Client: My target is a 4'-phosphopantetheinyl transferase family protein from Bacillales: MLETYILTIDRDLYEDEYNYLQGHIPIRALERIKKFHYRVDAQRTLLGNILMRYVLYKRNLKHNKELIFSNNQYGKPHLVNLPNVHFNISHSGQYVVCSVDSMPIGVDVEIIKPIDLTIAYNFFSKIEKEYILNSDPGESLAKFYRIWTMKEGYIKREGKGLSIPLESFCIFSLENDNNTVFYEVFQNEKAVCNICASQHTEPRNIYLNLDVLINNYIKILTEYRVP

My starting minibinder has 91 residues: MDPEDKALLDEVKALAAELVQKRTGDPDVTWEALIEEEDDEHGLSPEDAPKVRTVRLLLKEFTRSERHPNYDTETFREGARVAIELLKELL

Predicted structure:
């Protein structure tokens, strides 16, 4: 079952929350967080890790198995002992998202902000460029981020992102492939979030704010003896 | 990668590193911080913020081009020259 958890960061973490949550991530992730120069970036990355762990613990409760993480040669984390649990995370602005499925999955969220579209889409396929250019001027930016998040979702699902040029594929052509399905999580005035899944399913979206995430995460750690 | 294109990419990376070092005050930070740190706009003017977003996107795509054996050289070179111009305006 494909589930996507969407955290909206509706406030800053209090200092005691920030310190507490840092104690629950691996040292490598903690070292990365300490290198950020701005608290908002560090906080978002911390919450990405916490959301990911919450989602995976919640999904793993039925099997009562320890989550054993490792990194591939590119530094990307995966579950060693649960090969049929696939996940992906993305964050932008106030949004932190984590998708989980039994098959490979990619998710991307982006805040819709002004950008030079004539430069930004140079790596898109011809059909994708036409889709963006043939729209009313007020729609082009949102359509760019729709295509962008779908393409990033696909690359993330493949897990070979540095080896797949954006111009080498077209998201409209991929939807004809039985092994590739795109799902819109949401699109509004502020942001776009899309999923690239490996099969047709009924996706479920779960929305959280910061208080709900923190309370539910603490409850899992104390009630279910998560390691 | 073509040696001329590698030189262009190295120039983009050097300017990006200089920008991030200037903005953070950390002389050891590398150009990768520009694409790894998602938010972007700490103290940037409305005029400069879109330039940073464009450079970030271009750097991501240049990383993909660097690893692809048959990247589109005209697309890369156009993007690299734009990235250099934007970075010089930001510095």
């Amino acid at each position: 079952m494909l589930e996507t958890y969407i955290l909206t960061i509706d406030r800053d973490l209090y200092e005691d929350e920030y310190n507490y949550l840092q104690g629950h991530i691996p040292i490598r992730a903690l070292e990365r967080i300490k290198k950020f120069h701005y608290r908002v970036d560090a906080q978002r990355t911390l919450l990405g890790n916490i959301l990911m762990r919450y989602v995976l613990y919640k999904r793993n409760l039925k099997h009562n198995k320890e989550l054993i993480f490792s990194n591939n040669q590119y530094g990307k984390p995966h579950l060693v002992n649960l090969p049929n649990v696939h996940f992906n995370i993305s964050h932008s602005g106030q949004y932190v998202v984590c998708s989980v499925d039994s098959m490979p999955i990619g998710v991307d969220v982006e805040i819709i902000k002004p950008i030079d579209l004539t430069i930004a889409y140079n790596f898109f396929s011809k059909i994708e460029k036409e889709y963006i250019l043939n729209s009313d001027p007020g729609e082009s930016l949102a359509k760019f981020y729709r295509i962008w998040t779908m393409k990033e979702g696909y690359i993330k699902r493949e897990g070979k992102g540095l080896s797949i040029p954006l111009e080498s594929f077209c998201i409209f052509s991929l939807e004809n492939d039985n092994n590739t399905v795109f799902y819109e999580v949401f699109q509004n005035e502020k942001a776009v979030c899309n999923i690239c899944a490996s099969q047709h399913t009924e996706p479920r979206n779960i929305y959280l704010n910061l208080d709900v995430l923190i309370n539910n995460y603490i409850k899992i750690l104390t009630e279910y003896r998560v390691p | 990668m073509d040696p001329e294109d590698k030189a262009l990419l190295d120039e983009v990376k050097a300017l990006a590193a200089e920008l991030v070092q200037k903005r953070t005050g950390d002389p050891d930070v590398t150009w990768e911080a520009l694409i790894e740190e998602e938010d972007d706009e700490h103290g940037l003017s409305p005029e400069d913020a879109p330039k940073v977003r464009t450079v970030r996107l271009l750097l991501k795509e240049f990383t993909r081009s660097e690893r692809h054996p048959n990247y589109d050289t005209e697309t890369f070179r156009e993007g690299a020259r734009v990235a250099i111009e934007l970075l010089k305006e930001l510095l």

Where does it sit?

Consultant: Binder helix 3 lies along a largely hydrophobic target surface that includes Ile115, Ile119, Phe123, Phe144, Trp148 and Leu166. Binder loops reach the target's His37, Tyr38 and Lys113. All structures and binding outcomes here are predictions, with no measurements behind them.

Client: What does R67K do in helix 3?

Consultant: Predicted binding is unchanged. Arg67 rests against target Leu162, while the shorter lysine only grazes Leu162 and Ser163. The starting design remains the baseline.

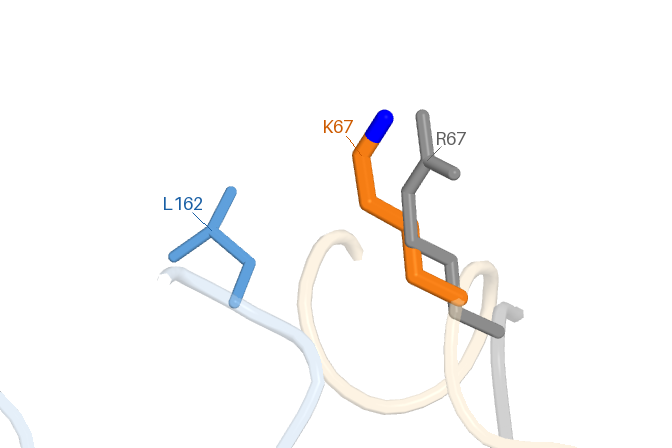
R67K beside target Leu162, with the old side chain gray, the new one orange and the target's residues blue. Throughout, dashed lines are the polar contacts of just the one model drawn; a bond that most other predictions lack is treated as absent in the text.

Client: And P50V, in the same helix?

Consultant: Predicted binding is improved. Pro50 touches only Pro114 on the target, whereas valine also reaches Ile115 and Asp116. Its branched, nonpolar side chain probably fits this edge of the site better. This design becomes the baseline.

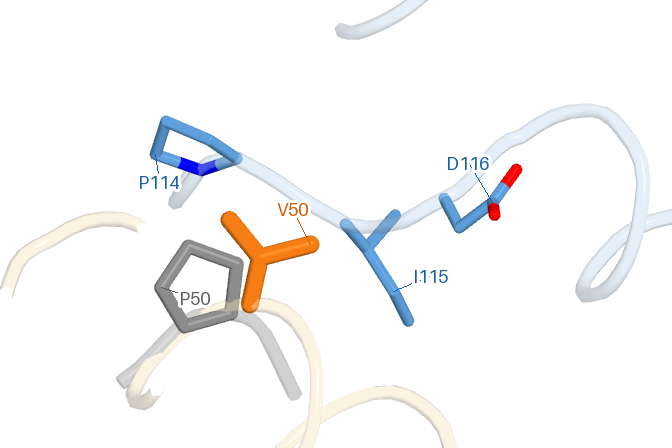
P50V with target Pro114, Ile115 and Asp116.

Client: What about the loop substitution D40L?

Consultant: It gives stronger predicted binding and is carried forward. In the baseline, Asp40 hardly meets target Tyr38, but leucine settles against it. The gain may come from nonpolar contact or from removing a charge in a very acidic binder loop.

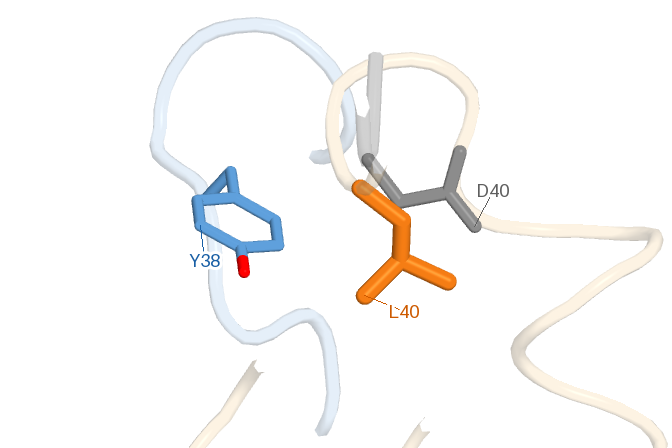
D40L beside target Tyr38.

Client: How does R67W compare?

Consultant: Predicted binding stays level, so Arg67 stays. Tryptophan leans on target Leu162, which arginine only brushes in this baseline. As with lysine, changing that contact seems to matter little.

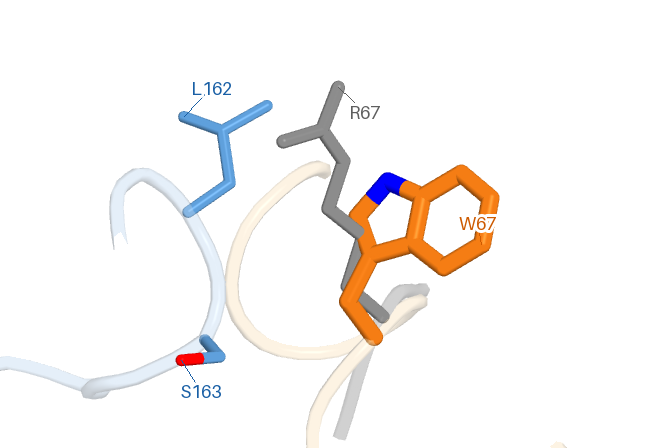
R67W with target Leu162 and Ser163.

Client: What happens with R53W in helix 3?

Consultant: Predicted binding is far weaker, and the substitution is dropped. Arg53 touches target Lys113 and Ile115 and hydrogen-bonds to the backbone of Pro114. Tryptophan contacts Lys113 and Pro114 without that bond, and binder Glu37 loses its hydrogen bonds to target His37. These losses probably outweigh any relief of repulsion between Arg53 and Lys113.

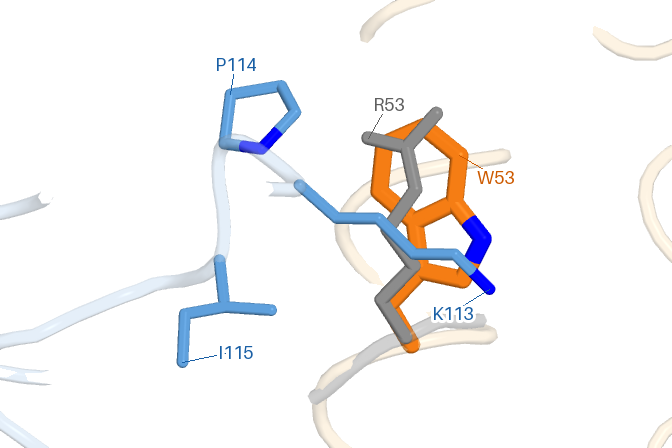
R53W with target Lys113, Pro114 and Ile115.

Client: And L57F, one turn along?

Consultant: Predicted binding improves. Leu57 sits among target Ile115, Ala120, Phe144 and Trp148. Phenylalanine keeps those partners and adds Phe123 and Leu166, so its ring appears to fill this aromatic pocket more fully, although some neighbouring contacts lapse. It joins P50V/D40L in the baseline.

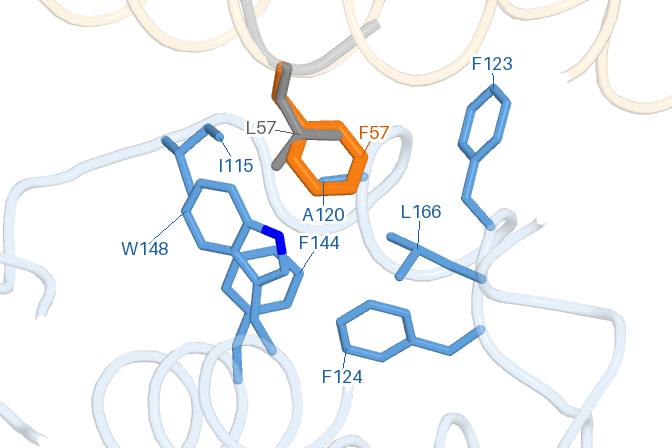
L57F among target Ile115, Ala120, Phe123, Phe124, Phe144, Trp148 and Leu166.

Client: What does H42D do?

Consultant: It leaves predicted binding unchanged and is not kept. Neither histidine nor aspartate at this loop position makes lasting contact with the target.

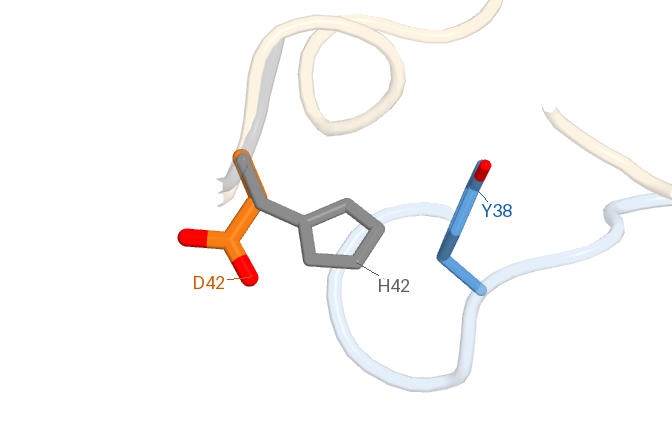
H42D shown with target Tyr38.

Client: How about H68Y, just past helix 3?

Consultant: Predicted binding is about the same. Both rings touch target Pro165. Tyrosine also reaches Ser168, while binder Thr63 loses contact with target Leu162. The baseline keeps histidine.

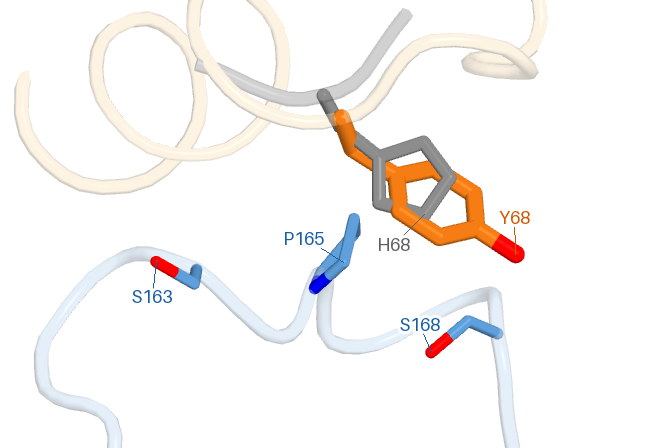
H68Y with target Ser163, Pro165 and Ser168.

Client: And F62L, within helix 3?

Consultant: There is no real change in predicted binding. Phe62 lies against target Phe123 and leucine only skims it, suggesting that this aromatic pairing is dispensable. The baseline stands.

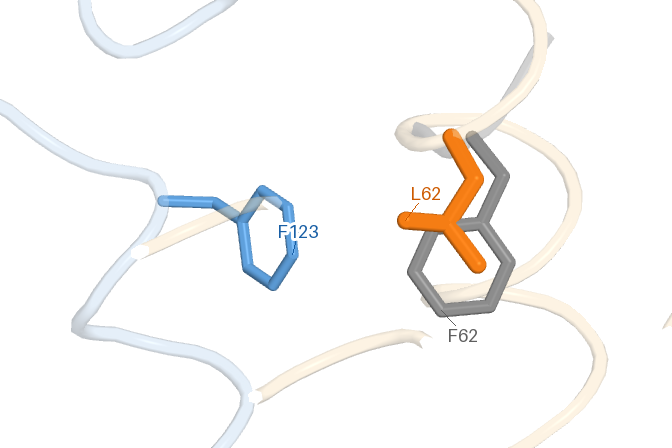
F62L beside target Phe123.

Client: Back in the loop, what about L40V?

Consultant: Predicted binding holds steady, and Leu40 stays. Valine scarcely reaches target Tyr38, which leucine contacts. The earlier gain may therefore owe more to replacing aspartate with something nonpolar than to close contact with the ring.

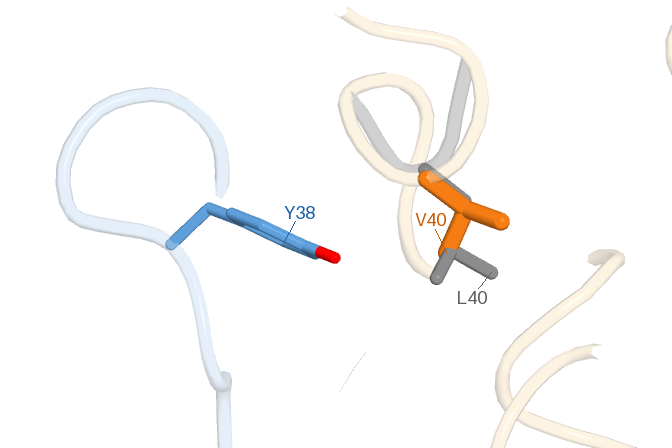
L40V beside target Tyr38.

Client: What does E38L do in that loop?

Consultant: Predicted binding is reduced. Binder Glu38 forms a salt bridge with target Arg44 and hydrogen bonds with Ser92 and the Gly93 backbone, while its own backbone bonds to target Asp41. Leucine trades this network for contact with target Phe36 and Asp41. This polar spot seems to need the carboxylate, so glutamate is retained.

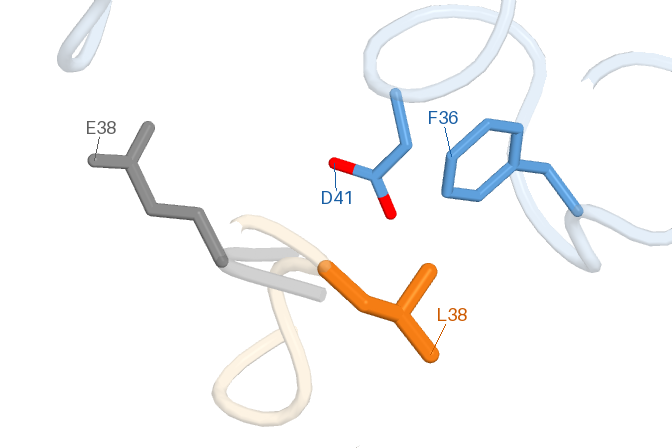
E38L with target Phe36 and Asp41, the old binder laid onto the new pose.

Client: How does L58K fare in helix 3?

Consultant: This design has weaker predicted binding and is set aside. Like leucine, lysine contacts target Ile119 and Phe123, and it adds a hydrogen bond to the Ile119 backbone. However, placing a charge on that hydrophobic patch is probably costly, and binder Phe57 loses touch with target Phe123.

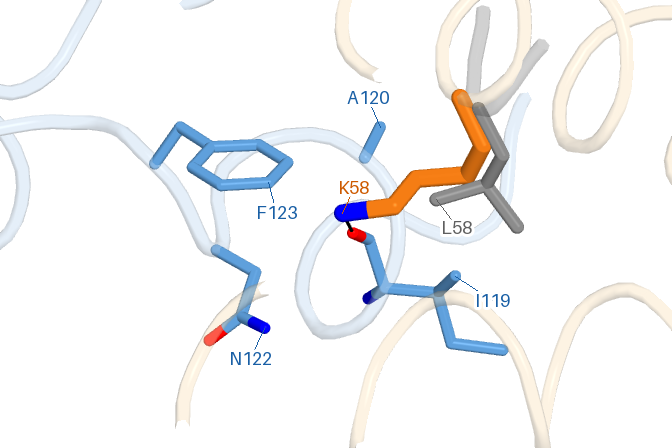
L58K with target Ile119, Ala120, Asn122 and Phe123.

Client: And T54R, a turn earlier?

Consultant: Predicted binding is greatly reduced. Thr54 touches target Asp116 and hydrogen-bonds to its backbone. Arginine instead makes a salt bridge with Asp116, bonds to target Thr118 and touches Ile119. Yet binder Phe57 loses target Ile115 and Phe144, suggesting that the long side chain disturbs the neighbouring pocket's fit. Threonine stays.

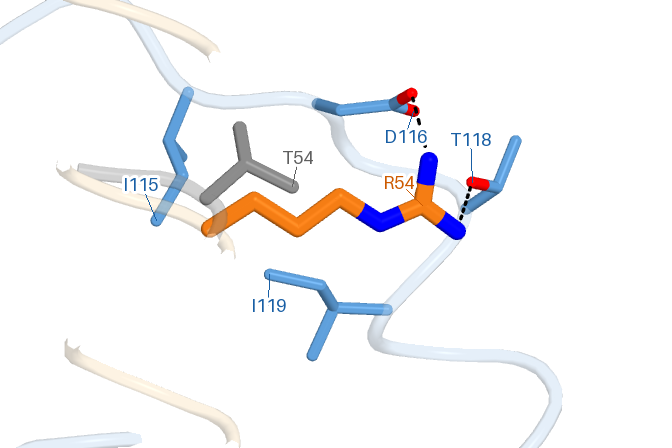
T54R with target Ile115, Asp116, Thr118 and Ile119.

Client: What about V29M, in the loop after helix 1?

Consultant: Predicted binding is unchanged, as is the baseline. Either side chain meets target His37. Binder Glu37 gains contact with target Tyr38 while binder Asp26 lets go of His37, possibly an even trade.

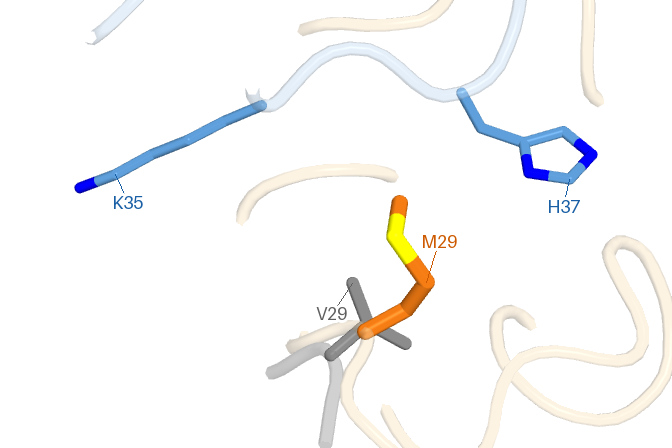
V29M with target Lys35 and His37.

Client: What does E61Q do in helix 3?

Consultant: It makes little difference to predicted binding and is not adopted. Glutamine preserves the contacts with target Phe123 and Leu166 and removes a like charge near target Glu152, so that repulsion appears minor.

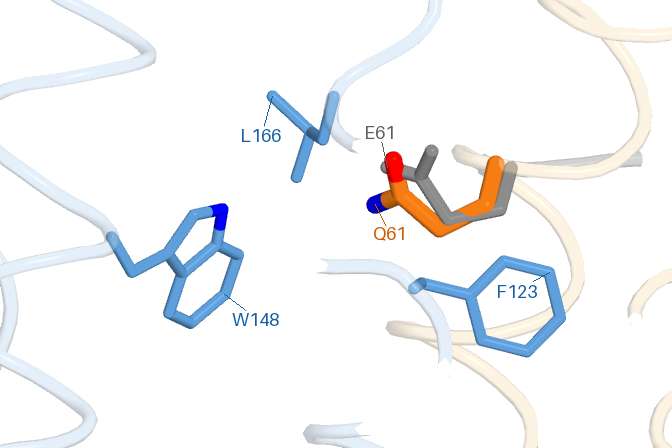
E61Q with target Phe123, Trp148 and Leu166.

Client: And H42M?

Consultant: Predicted binding matches the baseline, which keeps His42. Methionine, like histidine and aspartate, finds no stable target partner from this loop position.

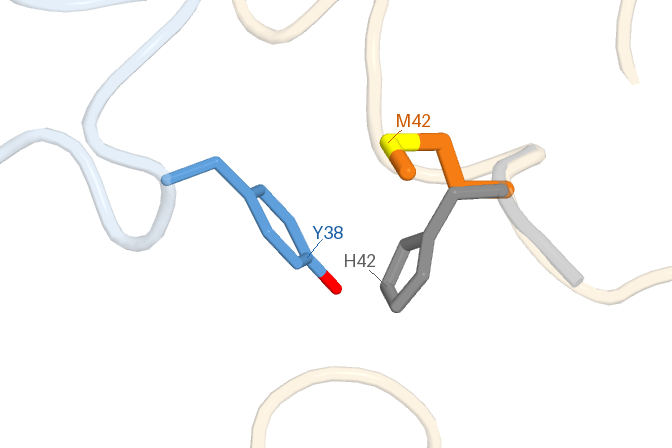
H42M shown with target Tyr38.

Client: How about T24S in helix 1?

Consultant: Predicted binding is essentially the same, so Thr24 remains. Threonine touches target His37 and Tyr38, while serine, a methyl group smaller, touches only His37. The extra contact seems to add little.

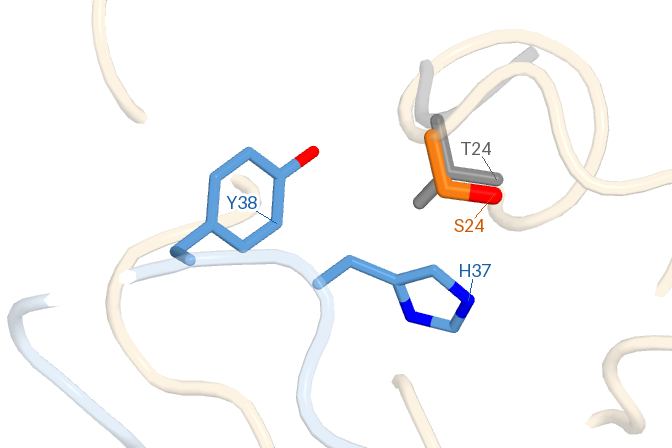
T24S with target His37 and Tyr38.

Client: Which design ranks highest overall?

Consultant: P50V/D40L/L57F, with far stronger predicted binding than the start and a confidently modelled interface: MDPEDKALLDEVKALAAELVQKRTGDPDVTWEALIEEEDLEHGLSPEDAVKVRTVRFLLKEFTRSERHPNYDTETFREGARVAIELLKELL

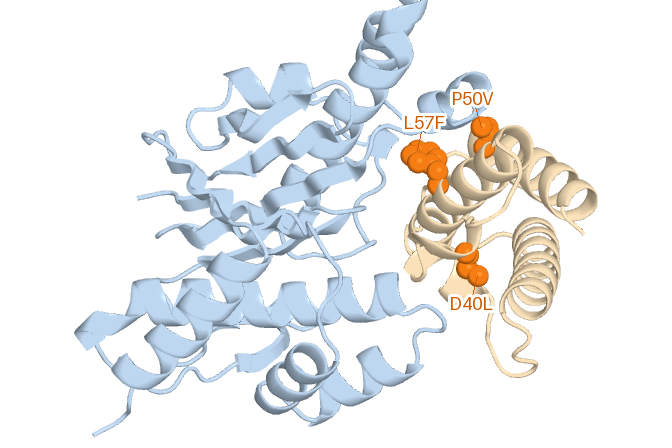
The whole complex, with the target pale blue, the binder pale orange and the P50V/D40L/L57F side chains as orange spheres.

Client: So what does this target want from a binder?

Consultant: The predictions favor a hydrophobic face on binder helix 3: valine at 50, phenylalanine at 57 in the pocket lined by target Phe123, Phe144 and Trp148, and leucine at 58. Around it they favor particular polar residues: Arg53 and the compact Thr54 bonding to the target backbone, and Glu38 pairing with target Arg44. At binder position 40, leucine or valine is preferred to aspartate. Positions 24, 29, 42, 61, 62, 67 and 68 tolerate the substitutions tried, without predicted gain.

They argue against a charge at 58, a long side chain at 54, a bulky aromatic at 53 and a hydrophobic replacement at 38. A new salt bridge or hydrogen bond appears to be poor compensation when the hydrophobic face fits less well.